Designing a minibinder against a TfoX-like protein

The target is a TfoX-like protein from Edaphobacter: MSDPELVATISRLLSSLDGMSEKKSGTHASFLAGGKVFAFTRGGGSKGVALKLPRERIEYLTQRDDVAMLTMGKRTMKEWILLEPREPAEYRKDLPLFREAMAYAFADAGISKKKKR

The starting minibinder is: EEEAEEEIEEILRNFPWLSPETARVVRWKLRAIFRRRRLRGSEETLSEFADIAIEVVAAAEEELSQ

Every structure and every change in binding described here comes from prediction, not measurement.

What happens with A50→I and I54→T, both in the binder's third helix?

Prediction: The variant ranks lower, so the starting design stays. One swap adds hydrophobic bulk and the other removes some, but neither design can be placed reliably on the target, so contacts offer no explanation.

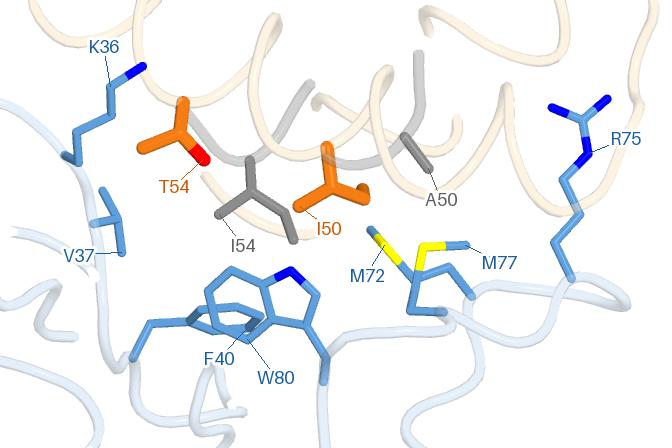
Binder swaps A50→I and I54→T, old side chains gray and new ones orange, with target residues including V37, F40, M72 and W80 in blue. Dashes in these pictures mark polar contacts in a single prediction; only those that persist from model to model count as bonds in the text.

What about two conservative swaps, E7→D in the first helix and I54→L?

Prediction: They are expected to hurt and are dropped. Aspartate keeps the charge and leucine the hydrophobicity, but the binder's position remains uncertain, as does the cause.

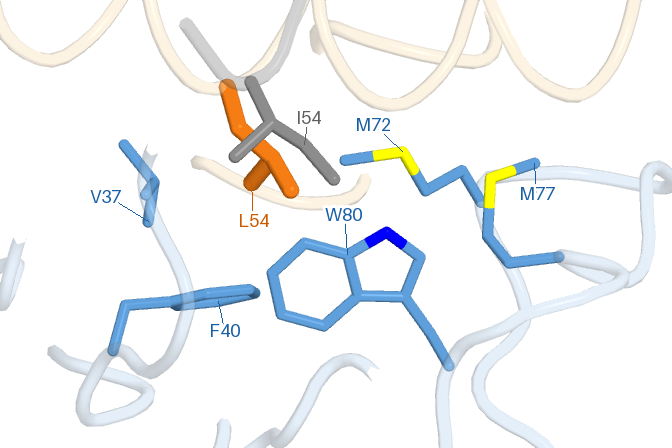
I54→L beside target V37, F40, M72, M77 and W80.

How does the binder fare with N14→G alone, in the first helix?

Prediction: It ranks higher and becomes the best design so far. The binder now has a credible position, with its G14 grazing target R42, M72 and G73. Having no side chain, glycine may let the helix approach where asparagine would crowd the surface.

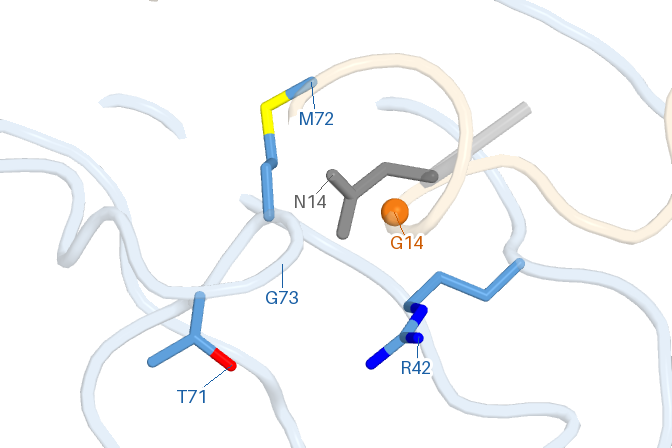
N14→G beside target R42, T71, M72 and G73.

Suppose two glutamates go, through E7→G and E55→S. What follows?

Prediction: This is a poorer predicted binder, and both glutamates stay. Binder E7 forms a salt bridge with target R75, while binder E55, in the third helix, lies against target V37 and hydrogen-bonds to its backbone. The variant has no dependable placement, perhaps because the replacements cannot reach those partners.

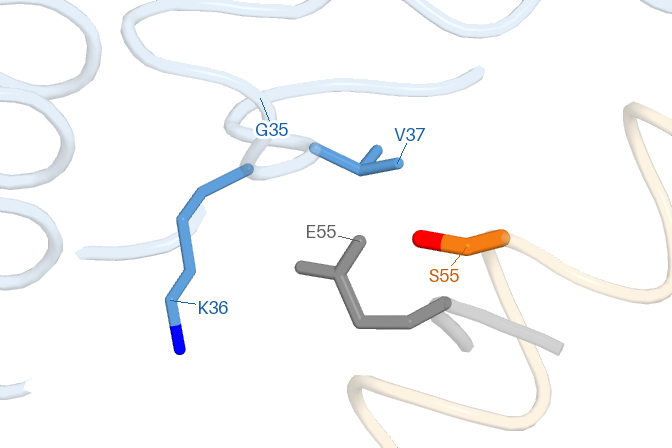
E55→S near target G35, K36 and V37.

What do E55→R and A58→I do, a turn apart on the third helix?

Prediction: The pair ranks lower and is set aside. Arginine reverses the charge that meets target V37, and isoleucine enlarges an alanine that only brushes target K23, S30 and V37. Either could disturb the fit, which is no longer well defined.

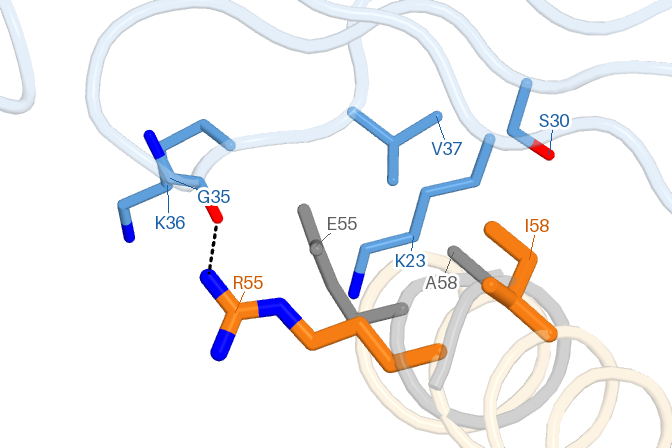
E55→R and A58→I near target K23, S30 and V37.

How about D51→E, A53→D and E61→D, all on that same helix?

Prediction: Together they are expected to hurt, and none is kept. Binder D51 hydrogen-bonds to target W80, and binder E61 to target S25 and H28, while binder A53 has no lasting contact. Changing an acid's length could misalign those bonds, though the variant's placement is too uncertain to tell.

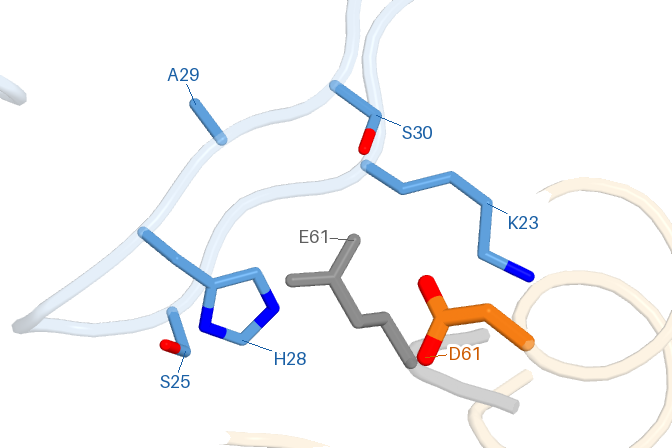
E61→D near target K23, S25 and H28.

Where does a variant with E10→S, I54→V and E55→F land?

Prediction: It ranks far lower and is discarded. Binder E10, in the first helix, hydrogen-bonds to the backbone of target K74, and binder I54 nestles among target V37, F40, M72 and W80. Both get shorter, and phenylalanine cannot replace the side-chain hydrogen bond to target V37. Any of these might explain why no clear binding arrangement remains.

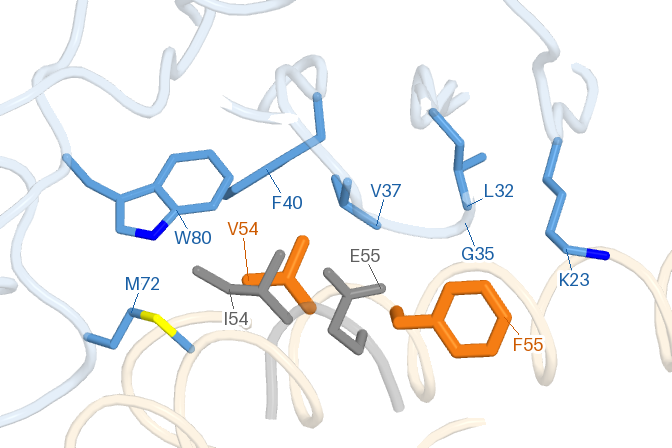
I54→V and E55→F with target V37, F40, M72 and W80.

And if the swaps are S47→A, I54→M and E61→Q, along the third helix?

Prediction: The result is a far poorer predicted binder, so nothing carries forward. The binder gives up a hydroxyl beside target K78, a branched side chain in the hydrophobic patch and a charge near target S25 and H28. With no trustworthy placement, their effects cannot be separated.

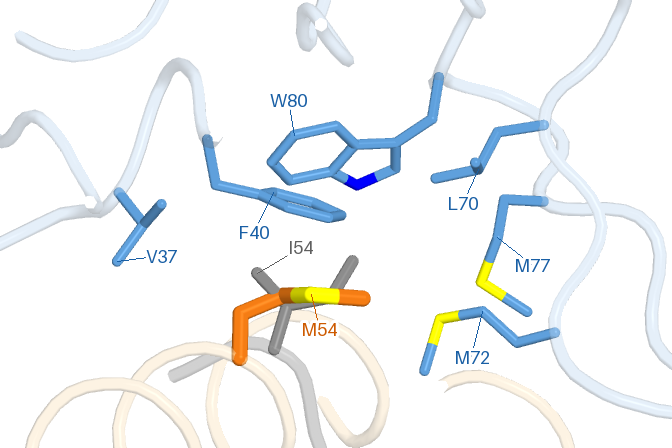
I54→M among target V37, F40, M72, M77 and W80.

What comes of two charge reversals, E10→R and E62→K, together with A50→I?

Prediction: They are expected to hurt greatly and are left behind. Binder E62 has a salt bridge with target K23, which lysine would plausibly repel. Binder E10 holds the target loop at G73 and K74, and binder A50 rests on target M77, where room may be limited. The new contacts cannot be modelled reliably.

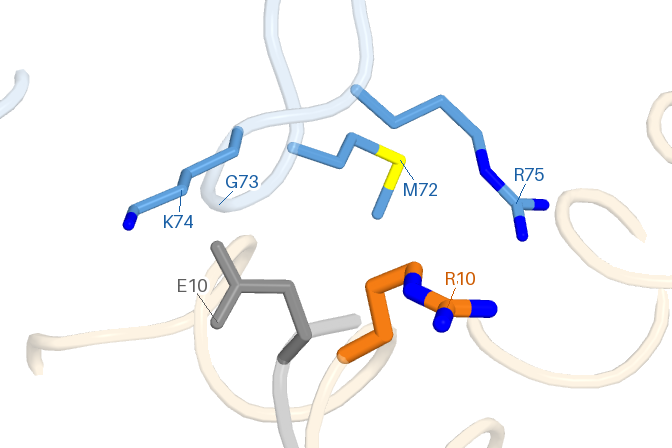
E10→R beside target M72, G73, K74 and R75.

What is the effect of W17→Y, in the loop after the first helix, with A59→T in the third?

Prediction: The variant ranks higher and is now the best design so far. Tyrosine keeps tryptophan's packing against target H28, R42 and G43 and adds hydrogen bonds to H28 and the T41 backbone. Threonine turns a faint contact with target K23 into a hydrogen bond. Elsewhere, the backbone of binder G14 bonds to target R42 and binder F15 meets target H28, though binder E61 loses its bond to that histidine. Both new hydroxyls appear to suit these polar surroundings.

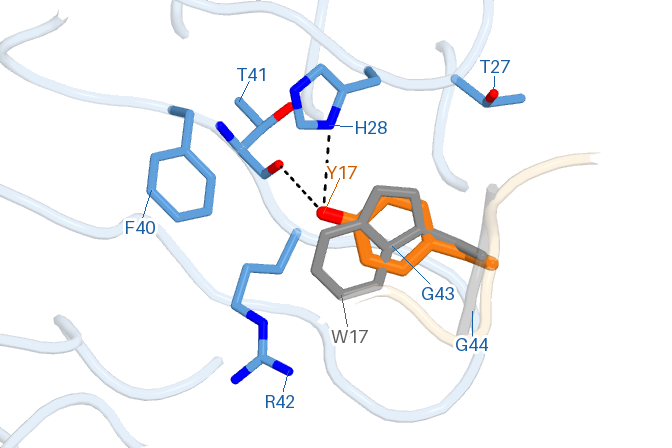
W17→Y with target H28, T41, R42 and G43.

How do the neighbouring swaps L46→F and S47→D play out, early in the third helix?

Prediction: They give a far better predicted binder, and both are kept. Leucine contacts target R75, whereas phenylalanine also reaches M77. Serine only skims the target, whereas aspartate sits against K78 and hydrogen-bonds to its backbone. Binder E10, I11 and R13 also gain packing with target R75, M72 and G73, respectively, suggesting that two helices now clasp this target loop more closely.

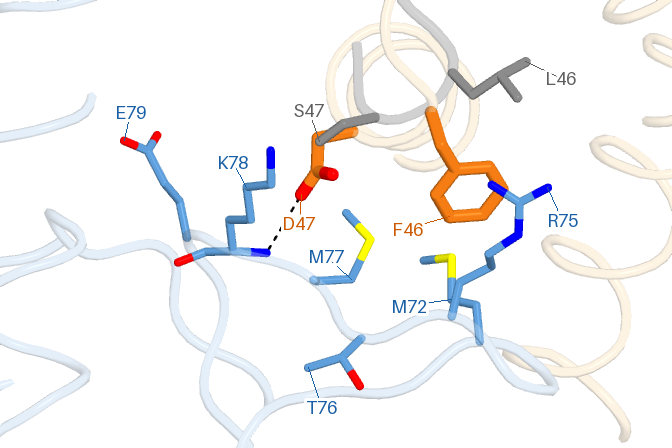
L46→F and S47→D beside target R75, M77 and K78.

What does S65→A do, near the binder's C-terminus?

Prediction: It ranks about the same, leaving the best design so far unchanged. Both side chains rest against target S25, so the hydroxyl seems to contribute little.

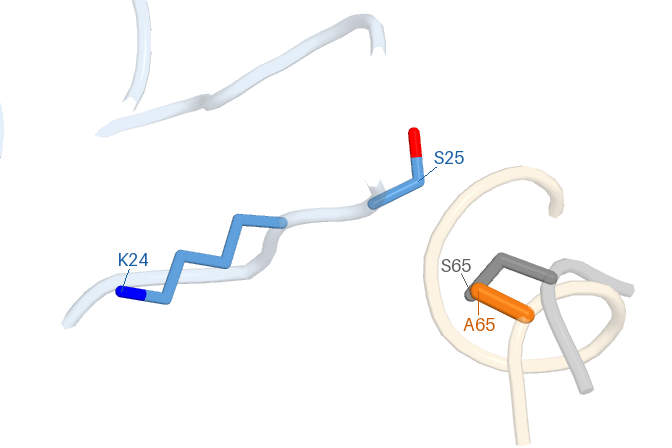
S65→A near target K24 and S25.

What if the third helix takes V57→R, E61→W and E62→K?

Prediction: The variant ranks far lower and is dropped. Binder V57 lies at the edge of target H28, binder E61 hydrogen-bonds to target S25, and binder E62 contacts target K23. Added bulk near the histidine or positive charge near the lysine could be responsible, but no convincing complex emerges to show which.

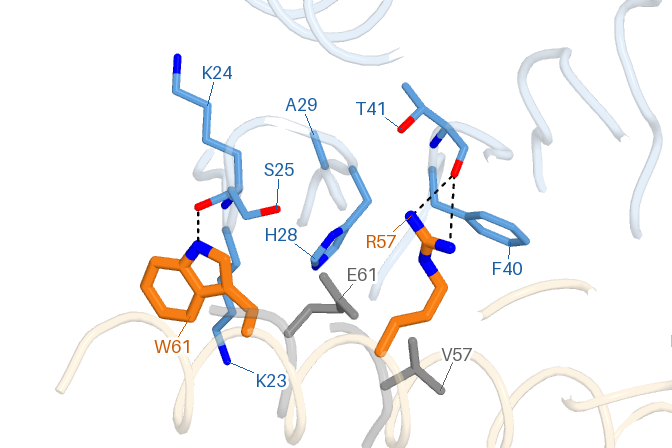
V57→R and E61→W near target K23, S25 and H28.

How does the combination R13→M, F15→L and D47→Y compare?

Prediction: It is expected to hurt badly and is not adopted. Methionine preserves the contact with target G73. In the binder's loop, however, F15 spans target H28, F40 and M72, and leucine retains only M72. Tyrosine shifts the backbone hydrogen bond from target K78 to T76. Binder Y17 also loses target H28, and binder E10 trades its bond to target K74 for a salt bridge with R75. New packing by binder P16 apparently does not compensate.

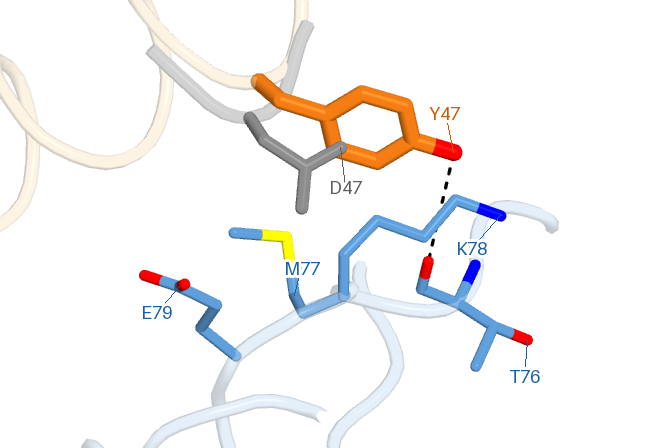
D47→Y beside target T76, M77, K78 and E79.

What if the third helix takes V57→I, E61→S and E62→A?

Prediction: This set is expected to help and is carried forward. Isoleucine makes fuller contact with target H28 than valine does. Serine gives up target S25 but still touches H28, and alanine still meets target K23. Binder Y17 additionally reaches target T27 and G44. Closer packing around the histidine may outweigh the lost hydrogen bond.

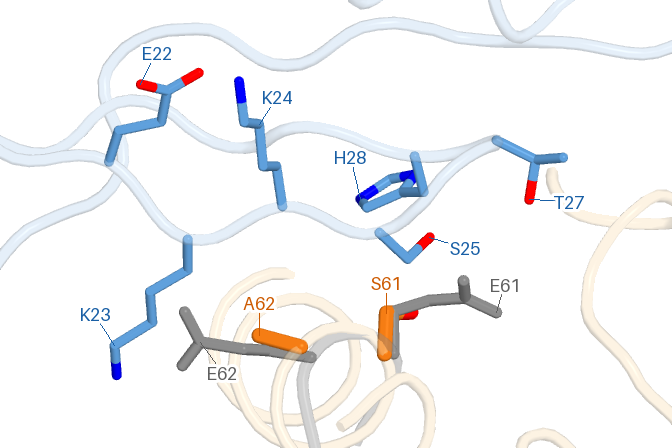
E61→S and E62→A near target K23, S25 and H28.

What about R40→A in the second helix, joined by F49→H and S65→A in the third?

Prediction: The variant ranks higher and becomes the best design so far. Binder positions 40 and 49 have no persistent target contact before or after, and position 65 stays against target S25. Since S65→A alone makes no clear difference earlier, the other swaps may matter more, but the contacts do not explain the gain.

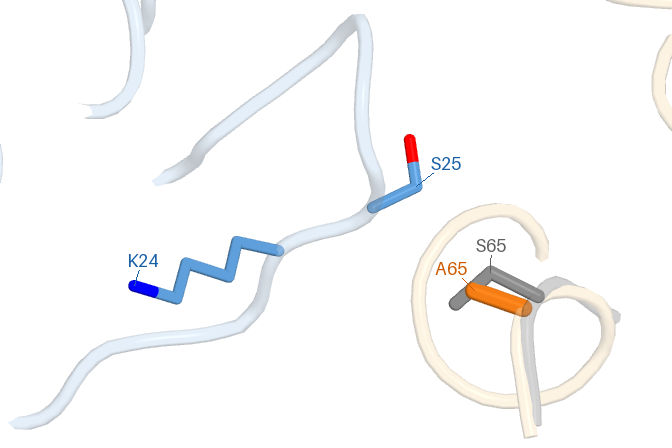
S65→A alongside target K24 and S25.

Y17→F removes a hydroxyl and I54→V removes one carbon. What results?

Prediction: The result is a poorer predicted binder, and neither swap stays. Phenylalanine still lies against target H28, R42 and G43 but lacks the hydrogen bonds to H28 and T41. Valine no longer reaches target M72. Binder F15, I57 and S61 also lose target H28, so small deletions appear to loosen a wider area.

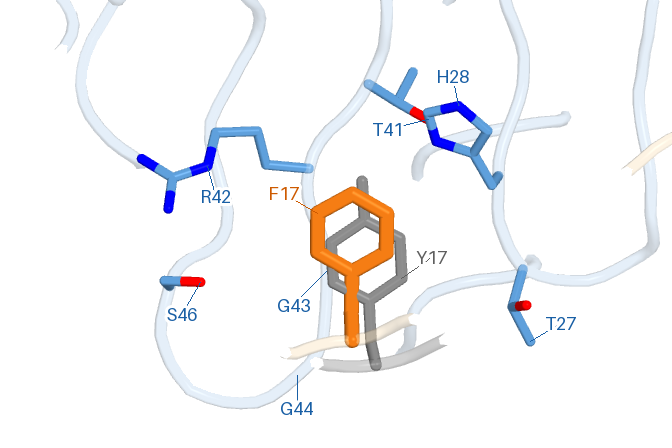
Y17→F with target T27, H28, T41 and R42.

Where do E7→N and S42→E, the latter in the loop before the third helix, leave the binder?

Prediction: Its rank is essentially unchanged, and the swaps are not kept. Binder E7 by now has no stable target partner, and asparagine only grazes target R75. Binder position 42 makes no regular contact either way. A new contact between binder F46 and target M72 brings no evident benefit.

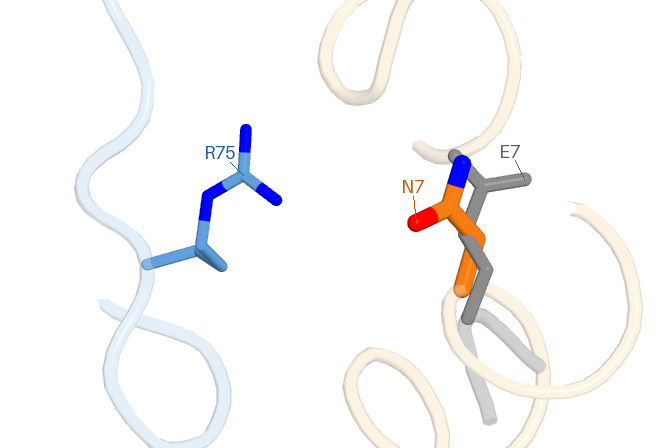
E7→N near target R75.

What happens when I11→T in the first helix accompanies A50→L?

Prediction: The variant ranks far lower and is set aside. Threonine scarcely reaches target M72, which isoleucine presses against. Leucine keeps alanine's partners, target M72 and M77, yet binder E10 and R13 lose target G73, and binder F15 loses target H28. Lost hydrophobic contact could be the cause, or leucine could wedge the surfaces apart.

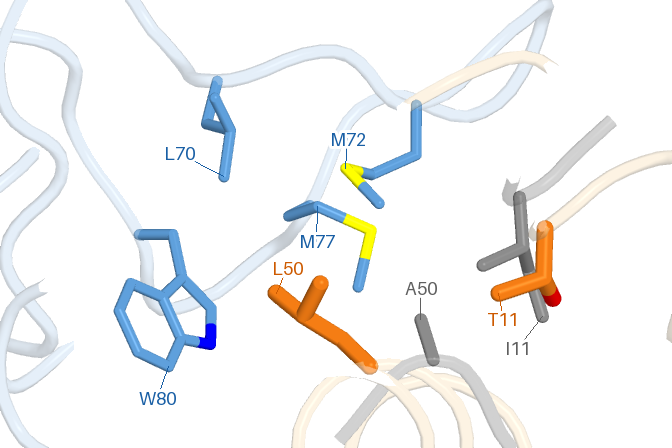
I11→T and A50→L with target L70, M72, M77 and W80.

The best design overall, a far better predicted binder than the start, carries N14→G, W17→Y, R40→A, L46→F, S47→D, F49→H, V57→I, A59→T, E61→S, E62→A and S65→A.

Its sequence is: EEEAEEEIEEILRGFPYLSPETARVVRWKLRAIFRRRRLAGSEETFDEHADIAIEVIATASAELAQ

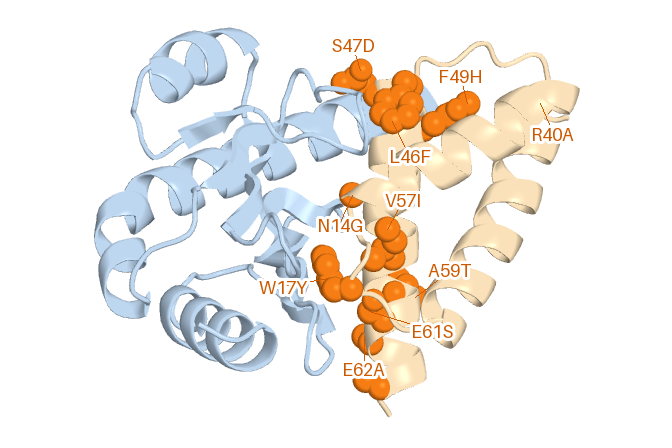
The final complex, with the target pale blue, the binder pale orange and side chains that differ from the start as orange spheres.

So what does this target want? The predictions favor hydrophobic cover for target V37, F40, M72, M77 and W80, supplied by binder isoleucines at 11 and 54, phenylalanines at 15 and 46, and a small alanine at 50. Around target H28 and R42, they favor glycine at binder position 14, tyrosine at 17 for both ring and hydroxyl, and isoleucine at 57.

Polar contacts frame that core. Binder E10, D47 and E55 hydrogen-bond to the target backbone at K74, K78 and V37, respectively. Binder D51 pairs with target K52 and bonds to W80, and binder T59 bonds to target K23. Small side chains suffice at binder positions 61, 62 and 65.

The predictions disfavor variants that enlarge binder A50, replace I54, trim I11 or F15, remove the Y17 hydroxyl, or put positive charge at 10, 55, 57 or 62. Those swaps all come in combinations, so each is a likely liability whose individual cost remains unknown.